The target was a DUF4325 domain-containing protein from Methanobrevibacter: MKTIIIKDLINHSLESNFAAYELFDVINQCPEEDIIIDFTDVTFISRSFAQAYFSKKIKCGKNINEINLSGEAKDFFNTIRRNFE

The starting design was a 93-residue minibinder: NIILDNLRYEAEKKAEAILDEGEALLLAADPNDKPGKRHILVIYLMKIQDLMEAFYNDLKAAGATKAQIKEKKDQVLEKVFPREDKLQAIFDQ

A model of the two together, with the target as the first chain:
């Protein structure tokens, strides 16, 4: 199991689809099959990040779980998630 | 920068073609087959993401700075987002 603290890897504001591509480069380089993405202190998720994230997640063979996302950012992220399910 | 502008233009043209194809398939789909329409929507949104990732890699290979990369991404997305919204609206019908 590997935990990635996304604020530390990227930023408290997730504004770019390109950041999601780099996140998944990191995920795919991990030997672990169980990945936790910790959204602690993330205050904003853009449409472009969310769409890229779920597009990459659907192709990823690993078991990825998101934790500690809250508020409006969580609601928006889940809205985008539904398109890719 | 002529190189970066050419990359941006080519990305926009490729995105337009992807979005035109997705729109045509959604309009032709059985309106009562929501799972089939959603599959079309997802596939074409994913094609846009693959295009944007290739564009990002092309910008890096051309030596674009972080600021230039952001600028070119925003220019392409200004054209792409309204078209993705149209696909979503057709799906919702």
């Amino acid at each position: 199991m590997k935990t990635i603290i996304i604020k530390d890897l990227i930023n408290h504001s997730l504004e770019s689809n390109f950041a999601a591509y780099e996140l998944f480069d990191v995920i795919n380089q991990c030997p672990e099959e169980d990945i936790i993405i910790d959204f602690t202190d993330v205050t904003f998720i853009s449409r472009s990040f969310a769409q890229a994230y779920f597009s990459k997640k659907i192709k990823c063979g690993k078991n990825i779980n998101e934790i500690n996302l809250s508020g409006e950012a969580k609601d928006f992220f889940n809205t985008i998630r539904r398109n890719f399910e | 920068n002529i190189i970066l502008d050419n990359l941006r233009y080519e990305a926009e043209k490729k995105a337009e073609a992807i979005l035109d194809e997705g729109e045509a398939l959604l309009l032709a789909a059985d309106p009562n087959d929501k799972p089939g329409k959603r599959h079309i929507l997802v596939i074409y949104l994913m094609k846009i993401q693959d295009l944007m990732e290739a564009f990002y890699n092309d910008l890096k290979a051309a030596g674009a700075t972080k600021a230039q990369i952001k600028e070119k991404k925003d220019q392409v997305l200004e054209k792409v987002f309204p078209r993705e919204d149209k696909l979503q609206a057709i799906f919702d019908q």

The site was mostly helical. It offered the target's aromatic Phe18 and Tyr21, its hydrophobic Ile58 and Phe84, a stretch through Gln51, Ala52 and Ser55, and positive charges at Arg47, Lys56 and Lys59. The binder met this surface with its second and third helices.

All structures and binding effects here came from a structure prediction model, not from lab experiments. Each variant added two mutations to the parent, meaning the best design up to that point. Residues belong to the binder unless marked as the target's.

## Variant 1: Positions 49 and 52

With Gln49→Asn and Met52→Asp, predicted binding came out far weaker than for the parent. On helix 2, Gln49 had hydrogen-bonded to target Tyr21, while Met52 lay against target Phe18 and Tyr21. The variant could not be placed reliably on the target. A shorter amide and a charge beside aromatic rings were both plausible liabilities.

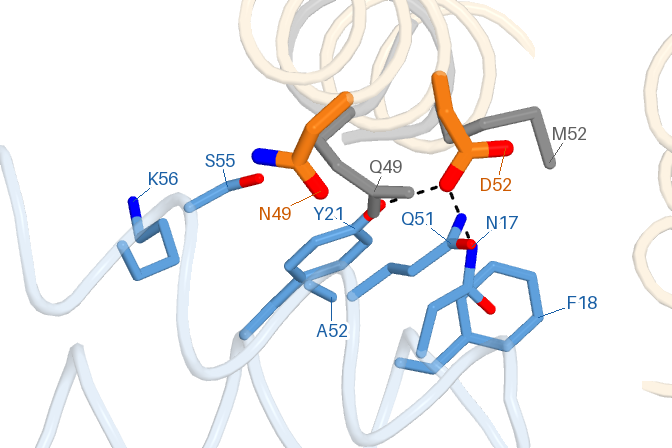
Gln49→Asn and Met52→Asp, with old side chains in gray, new ones in orange, and target residues including Phe18, Tyr21 and Gln51 in blue. Throughout, dashed lines are the polar contacts of just the one model drawn; the text follows the consensus of the predictions, so the two can differ.

## Variant 2: Positions 46 and 60

Met46→Trp and Lys60→Tyr sharply diminished predicted affinity. Met46 had nestled among target Ser55, Ile58, Lys59 and Phe84, whereas Lys60, farther along helix 2, had no lasting partner. No dependable binding arrangement emerged. Tryptophan may have been too bulky for the space, though neither mutation was tried alone.

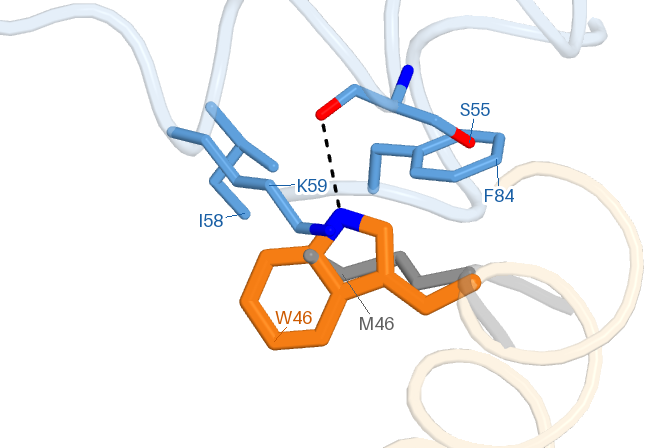
Met46→Trp beside target Ser55, Ile58, Lys59 and Phe84.

## Variant 3: Positions 81 and 88

Given Phe81→Gln and Gln88→Ser, the variant was expected to fall far short of the parent. On helix 3, Phe81 had rested against target Arg47 and Ser48, and Gln88 had hydrogen-bonded to target Asn83. The new complex was too uncertain to read, but losing a broad ring and shortening a polar side chain could each have removed support.

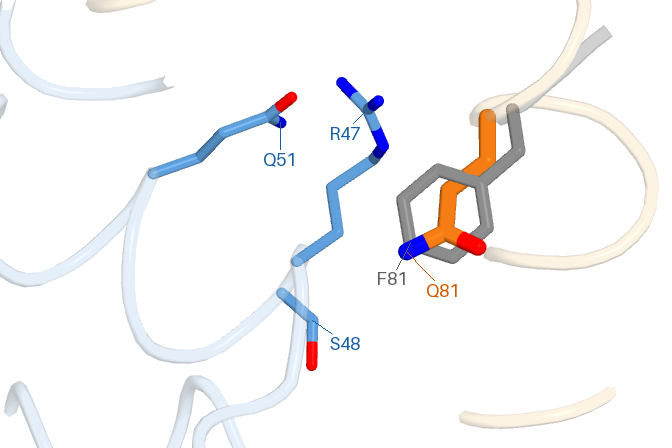
Phe81→Gln with target Arg47, Ser48 and Gln51.

## Variant 4: Positions 49 and 55

Following Gln49→Met and Phe55→Ile on helix 2, the binder was predicted to bind more weakly. Met49 still lay against target Gln51, Ala52 and Ser55, but the hydrogen bonds to target Tyr21 disappeared. Phe55 had only grazed target Phe18, and Ile55 made no consistent contact. Position 49 may have needed a polar tip as well as length.

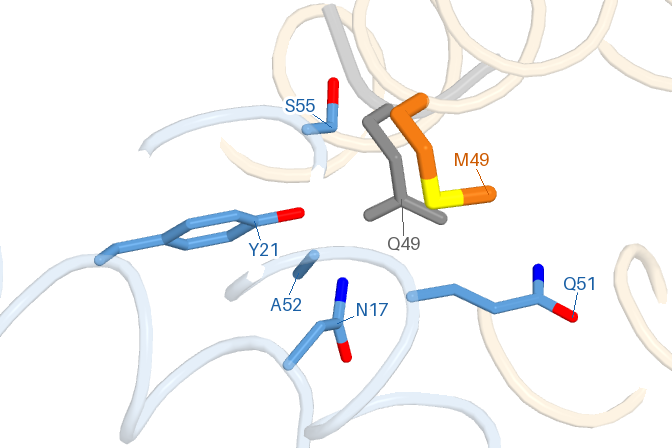
Gln49→Met among target Tyr21, Gln51, Ala52 and Ser55.

## Variant 5: Positions 42 and 77

When Val42→Ile and Leu77→Thr were introduced, computed binding was essentially unchanged. On helix 2, Ile42 kept valine's contact with target Phe84 and also reached target Asn83, which lost its hydrogen bond to binder Gln88. On helix 3, Thr77 merely brushed target Ser48, as leucine had. The starting design remained the parent.

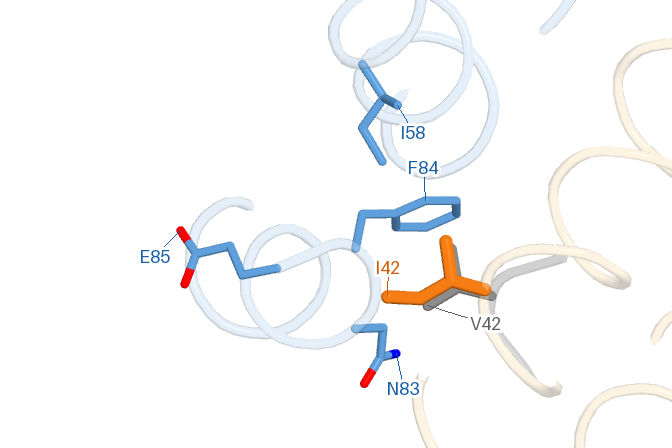
Val42→Ile near target Ile58, Asn83 and Phe84.

## Variant 6: Positions 52 and 91

The Met52→Leu and Phe91→Val variant was a stronger predicted binder than the parent. Where methionine had pressed against target Phe18 and Tyr21, Leu52 only skimmed them and target Asn17. Position 91, on helix 3, had no regular partner before or after. Other contacts were lost, including that of Met46 with target Phe84, so the interface did not explain the gain. Both mutations were carried forward.

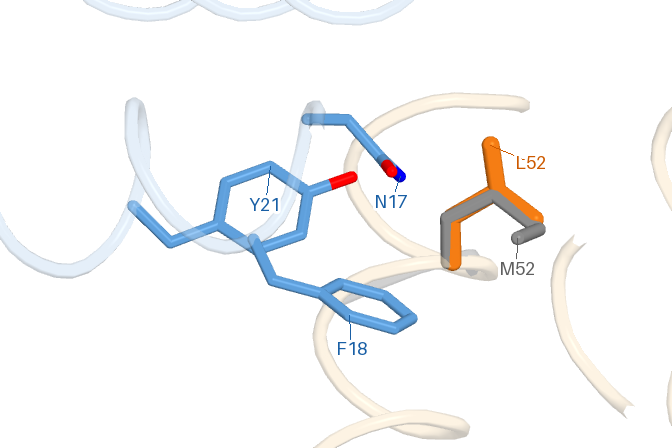
Met52→Leu facing target Asn17, Phe18 and Tyr21.

## Variant 7: Positions 53 and 85

With Glu53→Arg and Asp85→Asn, modelled binding came out much weaker. Glu53 on helix 2 had formed a salt bridge with target Lys56, despite sitting near the like charge of target Asp25. Asp85 on helix 3 had paired with target Arg47. The variant had no clear placement, perhaps because reversing one charge and erasing another spoiled the match to those basic residues.

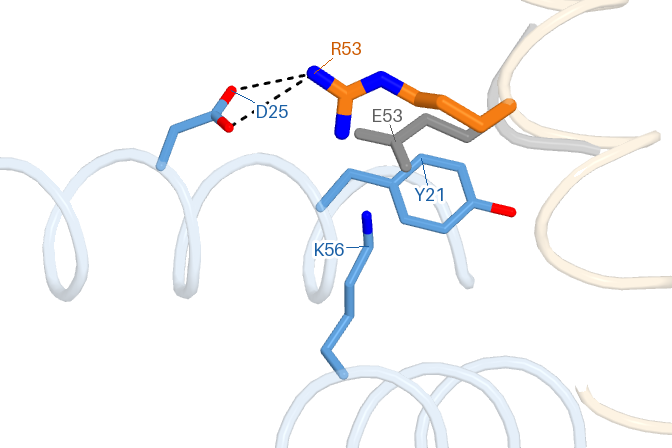
Glu53→Arg alongside target Tyr21, Asp25 and Lys56.

## Variant 8: Positions 50 and 77

After Asp50→Asn and Leu77→Tyr, predicted affinity dropped steeply. Asp50 on helix 2 had made a salt bridge with target Lys59, which a neutral amide could not reproduce. Tyrosine put a large ring where leucine had only just reached target Ser48. Lost charge or crowding could have been responsible, but the complex was too poorly defined to tell.

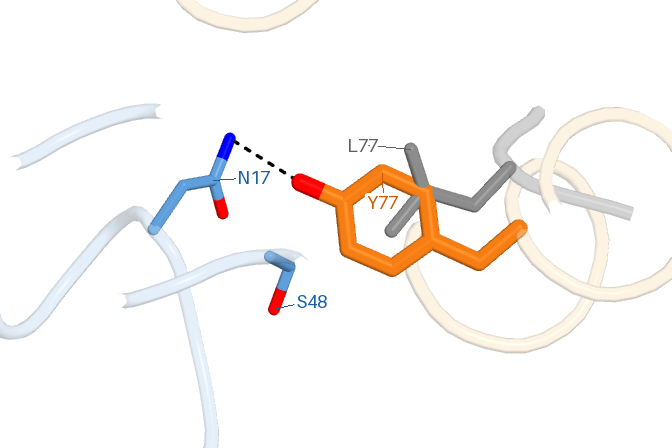
Leu77→Tyr near target Asn17 and Ser48.

## Variant 9: Positions 81 and 88

Given Phe81→Leu and Gln88→Ala, the variant was expected to trail the parent by a wide margin. Leu81 kept its packing and backbone hydrogen bond with target Arg47 but no longer met target Ser48. Ala88 gave up the hydrogen bond to target Asn83. Hydrophobicity alone may not have replaced the flat ring at 81, although the two effects could not be separated.

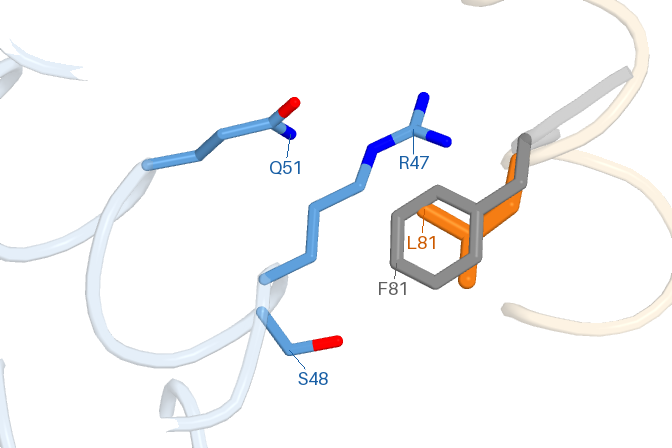
Phe81→Leu beside target Arg47, Ser48 and Gln51.

## Variant 10: Positions 73 and 77

Following Lys73→Gln and Leu77→Asn on helix 3, the binder was predicted to bind far more strongly. Lys73 had leaned on target Phe18, whereas Gln73 lay against target Asn17 and hydrogen-bonded to it. Asn77, like leucine, made only glancing contact with target Ser48.

Contacts on helix 2 changed too. Leu45 reached target Asn83, Met46 regained target Phe84, and Gln49 traded its hydrogen bonds with target Tyr21 for one to the backbone of target Ala52. Neutral amides, which both donate and accept hydrogen bonds, may have suited the polar patch at target Asn17 and Ser48. The credit belonged to the pair, and this variant became the parent.

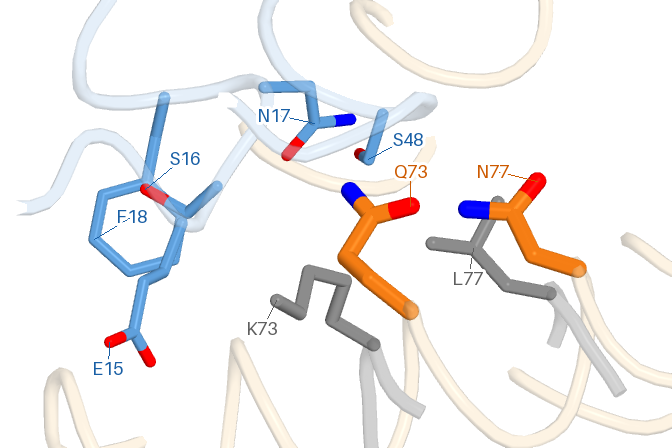
Lys73→Gln and Leu77→Asn with target Asn17, Phe18 and Ser48.

## Variant 11: Positions 42 and 70

Introducing Val42→His and Lys70→Asn left predicted binding about where it was. His42 stayed against target Phe84 and added hydrogen bonds to the backbone of target Asn83 and Phe84. On helix 3, Lys70 had lain along target Glu15 and Phe18, while the shorter Asn70 only grazed target Ser16 and Phe18. Gains and losses may have cancelled, and neither mutation was kept.

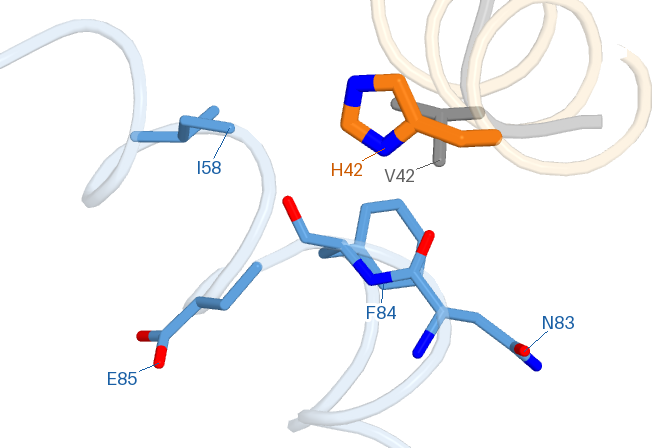
Val42→His next to target Asn83, Phe84 and Glu85.

## Variant 12: Positions 45 and 81

The Leu45→Ala and Phe81→Val variant was a far weaker binder in the prediction, and it shifted on the target. Leu45 on helix 2 had covered target Asn83 and Phe84, but alanine met target Gln51 instead. Val81 made a backbone hydrogen bond to target Arg47 without the ring's packing. Shrinking a hydrophobic residue on each helix probably left too little bulk to hold the original fit.

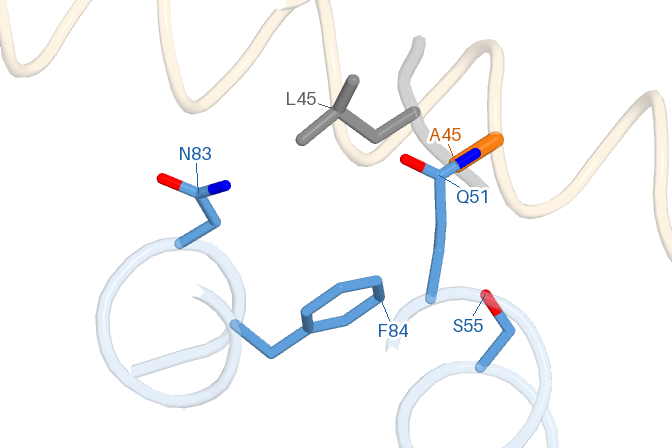
Leu45→Ala among target Gln51, Ser55, Asn83 and Phe84.

## Variant 13: Positions 46 and 49

With Met46→Tyr and Gln49→Leu, computed binding came out weaker than for the parent. Both new side chains kept their predecessors' packing partners, but Leu49 lacked the hydrogen bond to the backbone of target Ala52, and Val42 lost touch with target Phe84. As in variant 4, removing the amide at 49 was a possible cause, though the stiffer ring at 46 could also have contributed.

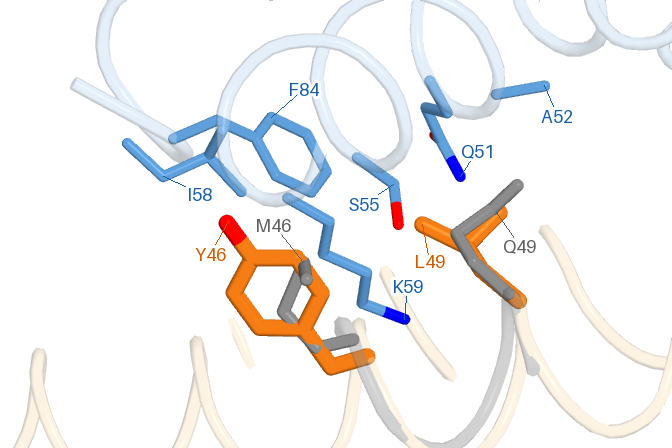
Gln49→Leu and Met46→Tyr facing target Ala52, Ser55, Ile58 and Phe84.

## Variant 14: Positions 46 and 50

Met46→Gln and Asp50→Tyr greatly reduced modelled affinity. Methionine's packing against target Ser55, Ile58, Lys59 and Phe84 gave way to a hydrogen bond with that serine. Tyr50 found nothing to replace the salt bridge to target Lys59. The new polar contact was apparently poor compensation for losing both hydrophobic burial and charge pairing.

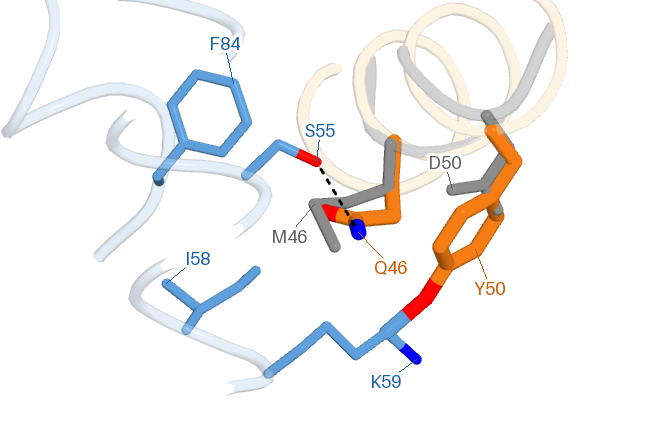
Met46→Gln and Asp50→Tyr near target Ser55, Ile58, Lys59 and Phe84.

## Variant 15: Positions 73 and 85

Given Gln73→Tyr and Asp85→Gln, the variant was expected to bind much less well than the parent. Tyr73 kept glutamine's contacts with target Asn17, hydrogen-bonded to target Tyr21 and reached target Phe18. However, Gln85 scarcely met target Arg47, its former salt bridge partner, and Leu45 and Met46 lost some packing. Those losses may have outweighed anything the tyrosine offered.

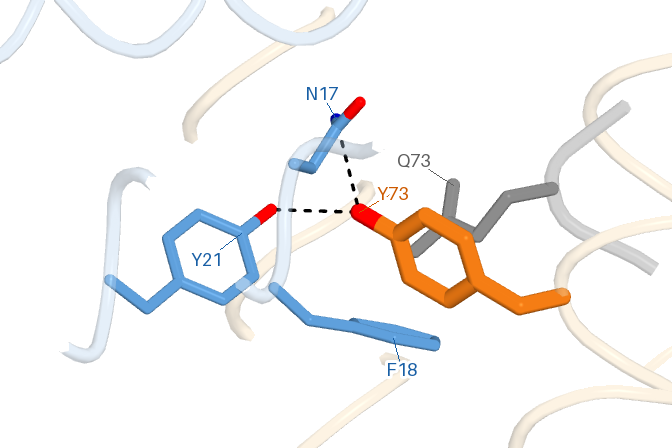
Gln73→Tyr with target Asn17, Phe18 and Tyr21.

## Variant 16: Positions 42 and 73

Following Val42→Phe and Gln73→Met, the binder was predicted to hold on about as strongly as before. Phe42 reached target Ile58 as well as Phe84. Met73 stayed against target Asn17 without hydrogen-bonding to it, but Asn77 now did so, which may have compensated. The parent stayed the same.

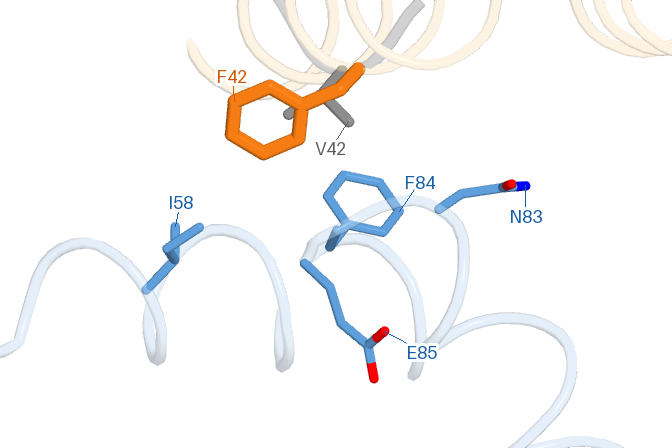
Val42→Phe beside target Ile58, Asn83 and Phe84.

## Variant 17: Positions 42 and 82

When Val42→Phe and Pro82→Lys went into the parent, modelled binding hardly moved. Phe42 again spanned target Ile58 and Phe84, while neither proline nor lysine at 82, on helix 3, had a stable partner. The hydrogen bond to target Asn17 passed from Gln73 to Asn77. Extra bulk at 42 seemed tolerated but unrewarded, and the variant was set aside.

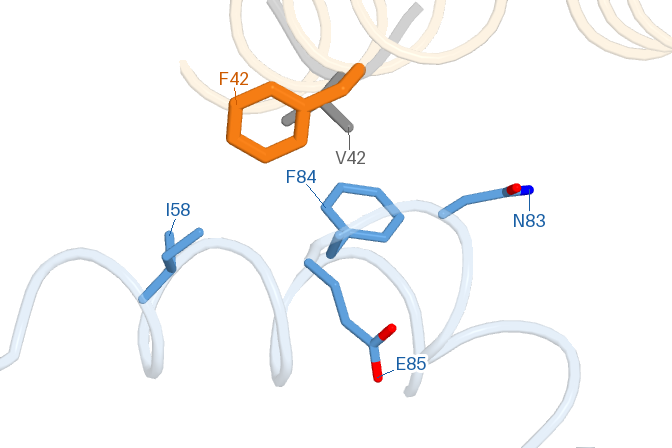
Val42→Phe with target Ile58, Asn83, Phe84 and Glu85.

## Variant 18: Positions 22 and 70

The Gly22→Ala and Lys70→Phe variant was about level with the parent in predicted binding. Position 22, on helix 1, made no persistent target contact in either form. Phe70 lay against target Glu15 and Ser16, where lysine had met target Glu15 and Phe18. This looked like an even exchange of surface, and it was not carried forward.

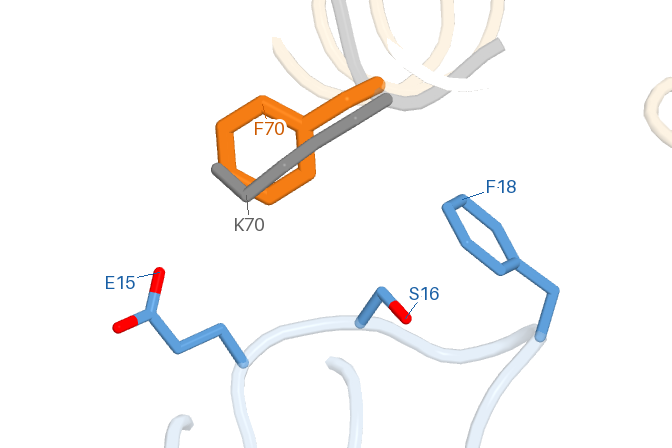
Lys70→Phe alongside target Glu15, Ser16 and Phe18.

## What the predictions favored

The best design overall was variant 10: NIILDNLRYEAEKKAEAILDEGEALLLAADPNDKPGKRHILVIYLMKIQDLLEAFYNDLKAAGATKAQIKEKQDQVNEKVFPREDKLQAIVDQ

It carried Met52→Leu, Lys73→Gln, Leu77→Asn and Phe91→Val. Its interface was modelled with confidence, and it was predicted to bind far more strongly than the starting design.

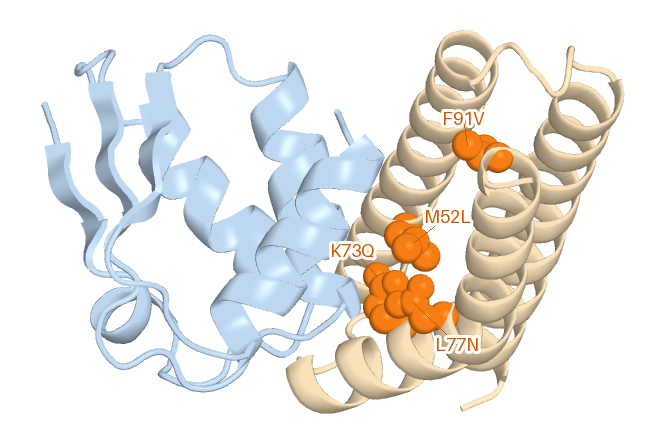
The whole final complex, with the target in pale blue, the binder in pale orange and side chains that differ from the start as orange spheres.

Because mutations came in pairs, preferences at single positions remained inferences. The predictions favored substantial hydrophobic side chains on both helices: Leu45 and a flexible Met46 around target Phe84, and an aromatic Phe81 against target Arg47 and Ser48. Tyr56 and Ile69 covered target Phe18 but were never varied.

They also favored acids opposite the target's basic residues, with Asp50 facing target Lys59, Glu53 facing target Lys56, and Glu84 and Asp85 facing target Arg47. Glutamine appeared to suit position 49. The gains came from Leu52 together with Val91, and from neutral amides at 73 and 77 near target Asn17 and Ser48, although methionine was also tolerated at 73. Positions 42 and 70 accepted varied chemistry without benefit.

The changes to avoid, by these predictions, were removing the charge at 50, 53 or 85, shrinking 45 or 81, replacing Gln49, putting an acid at 52, and placing a large ring or an amide at 46. New contacts elsewhere never made up for such changes in the variants that carried them.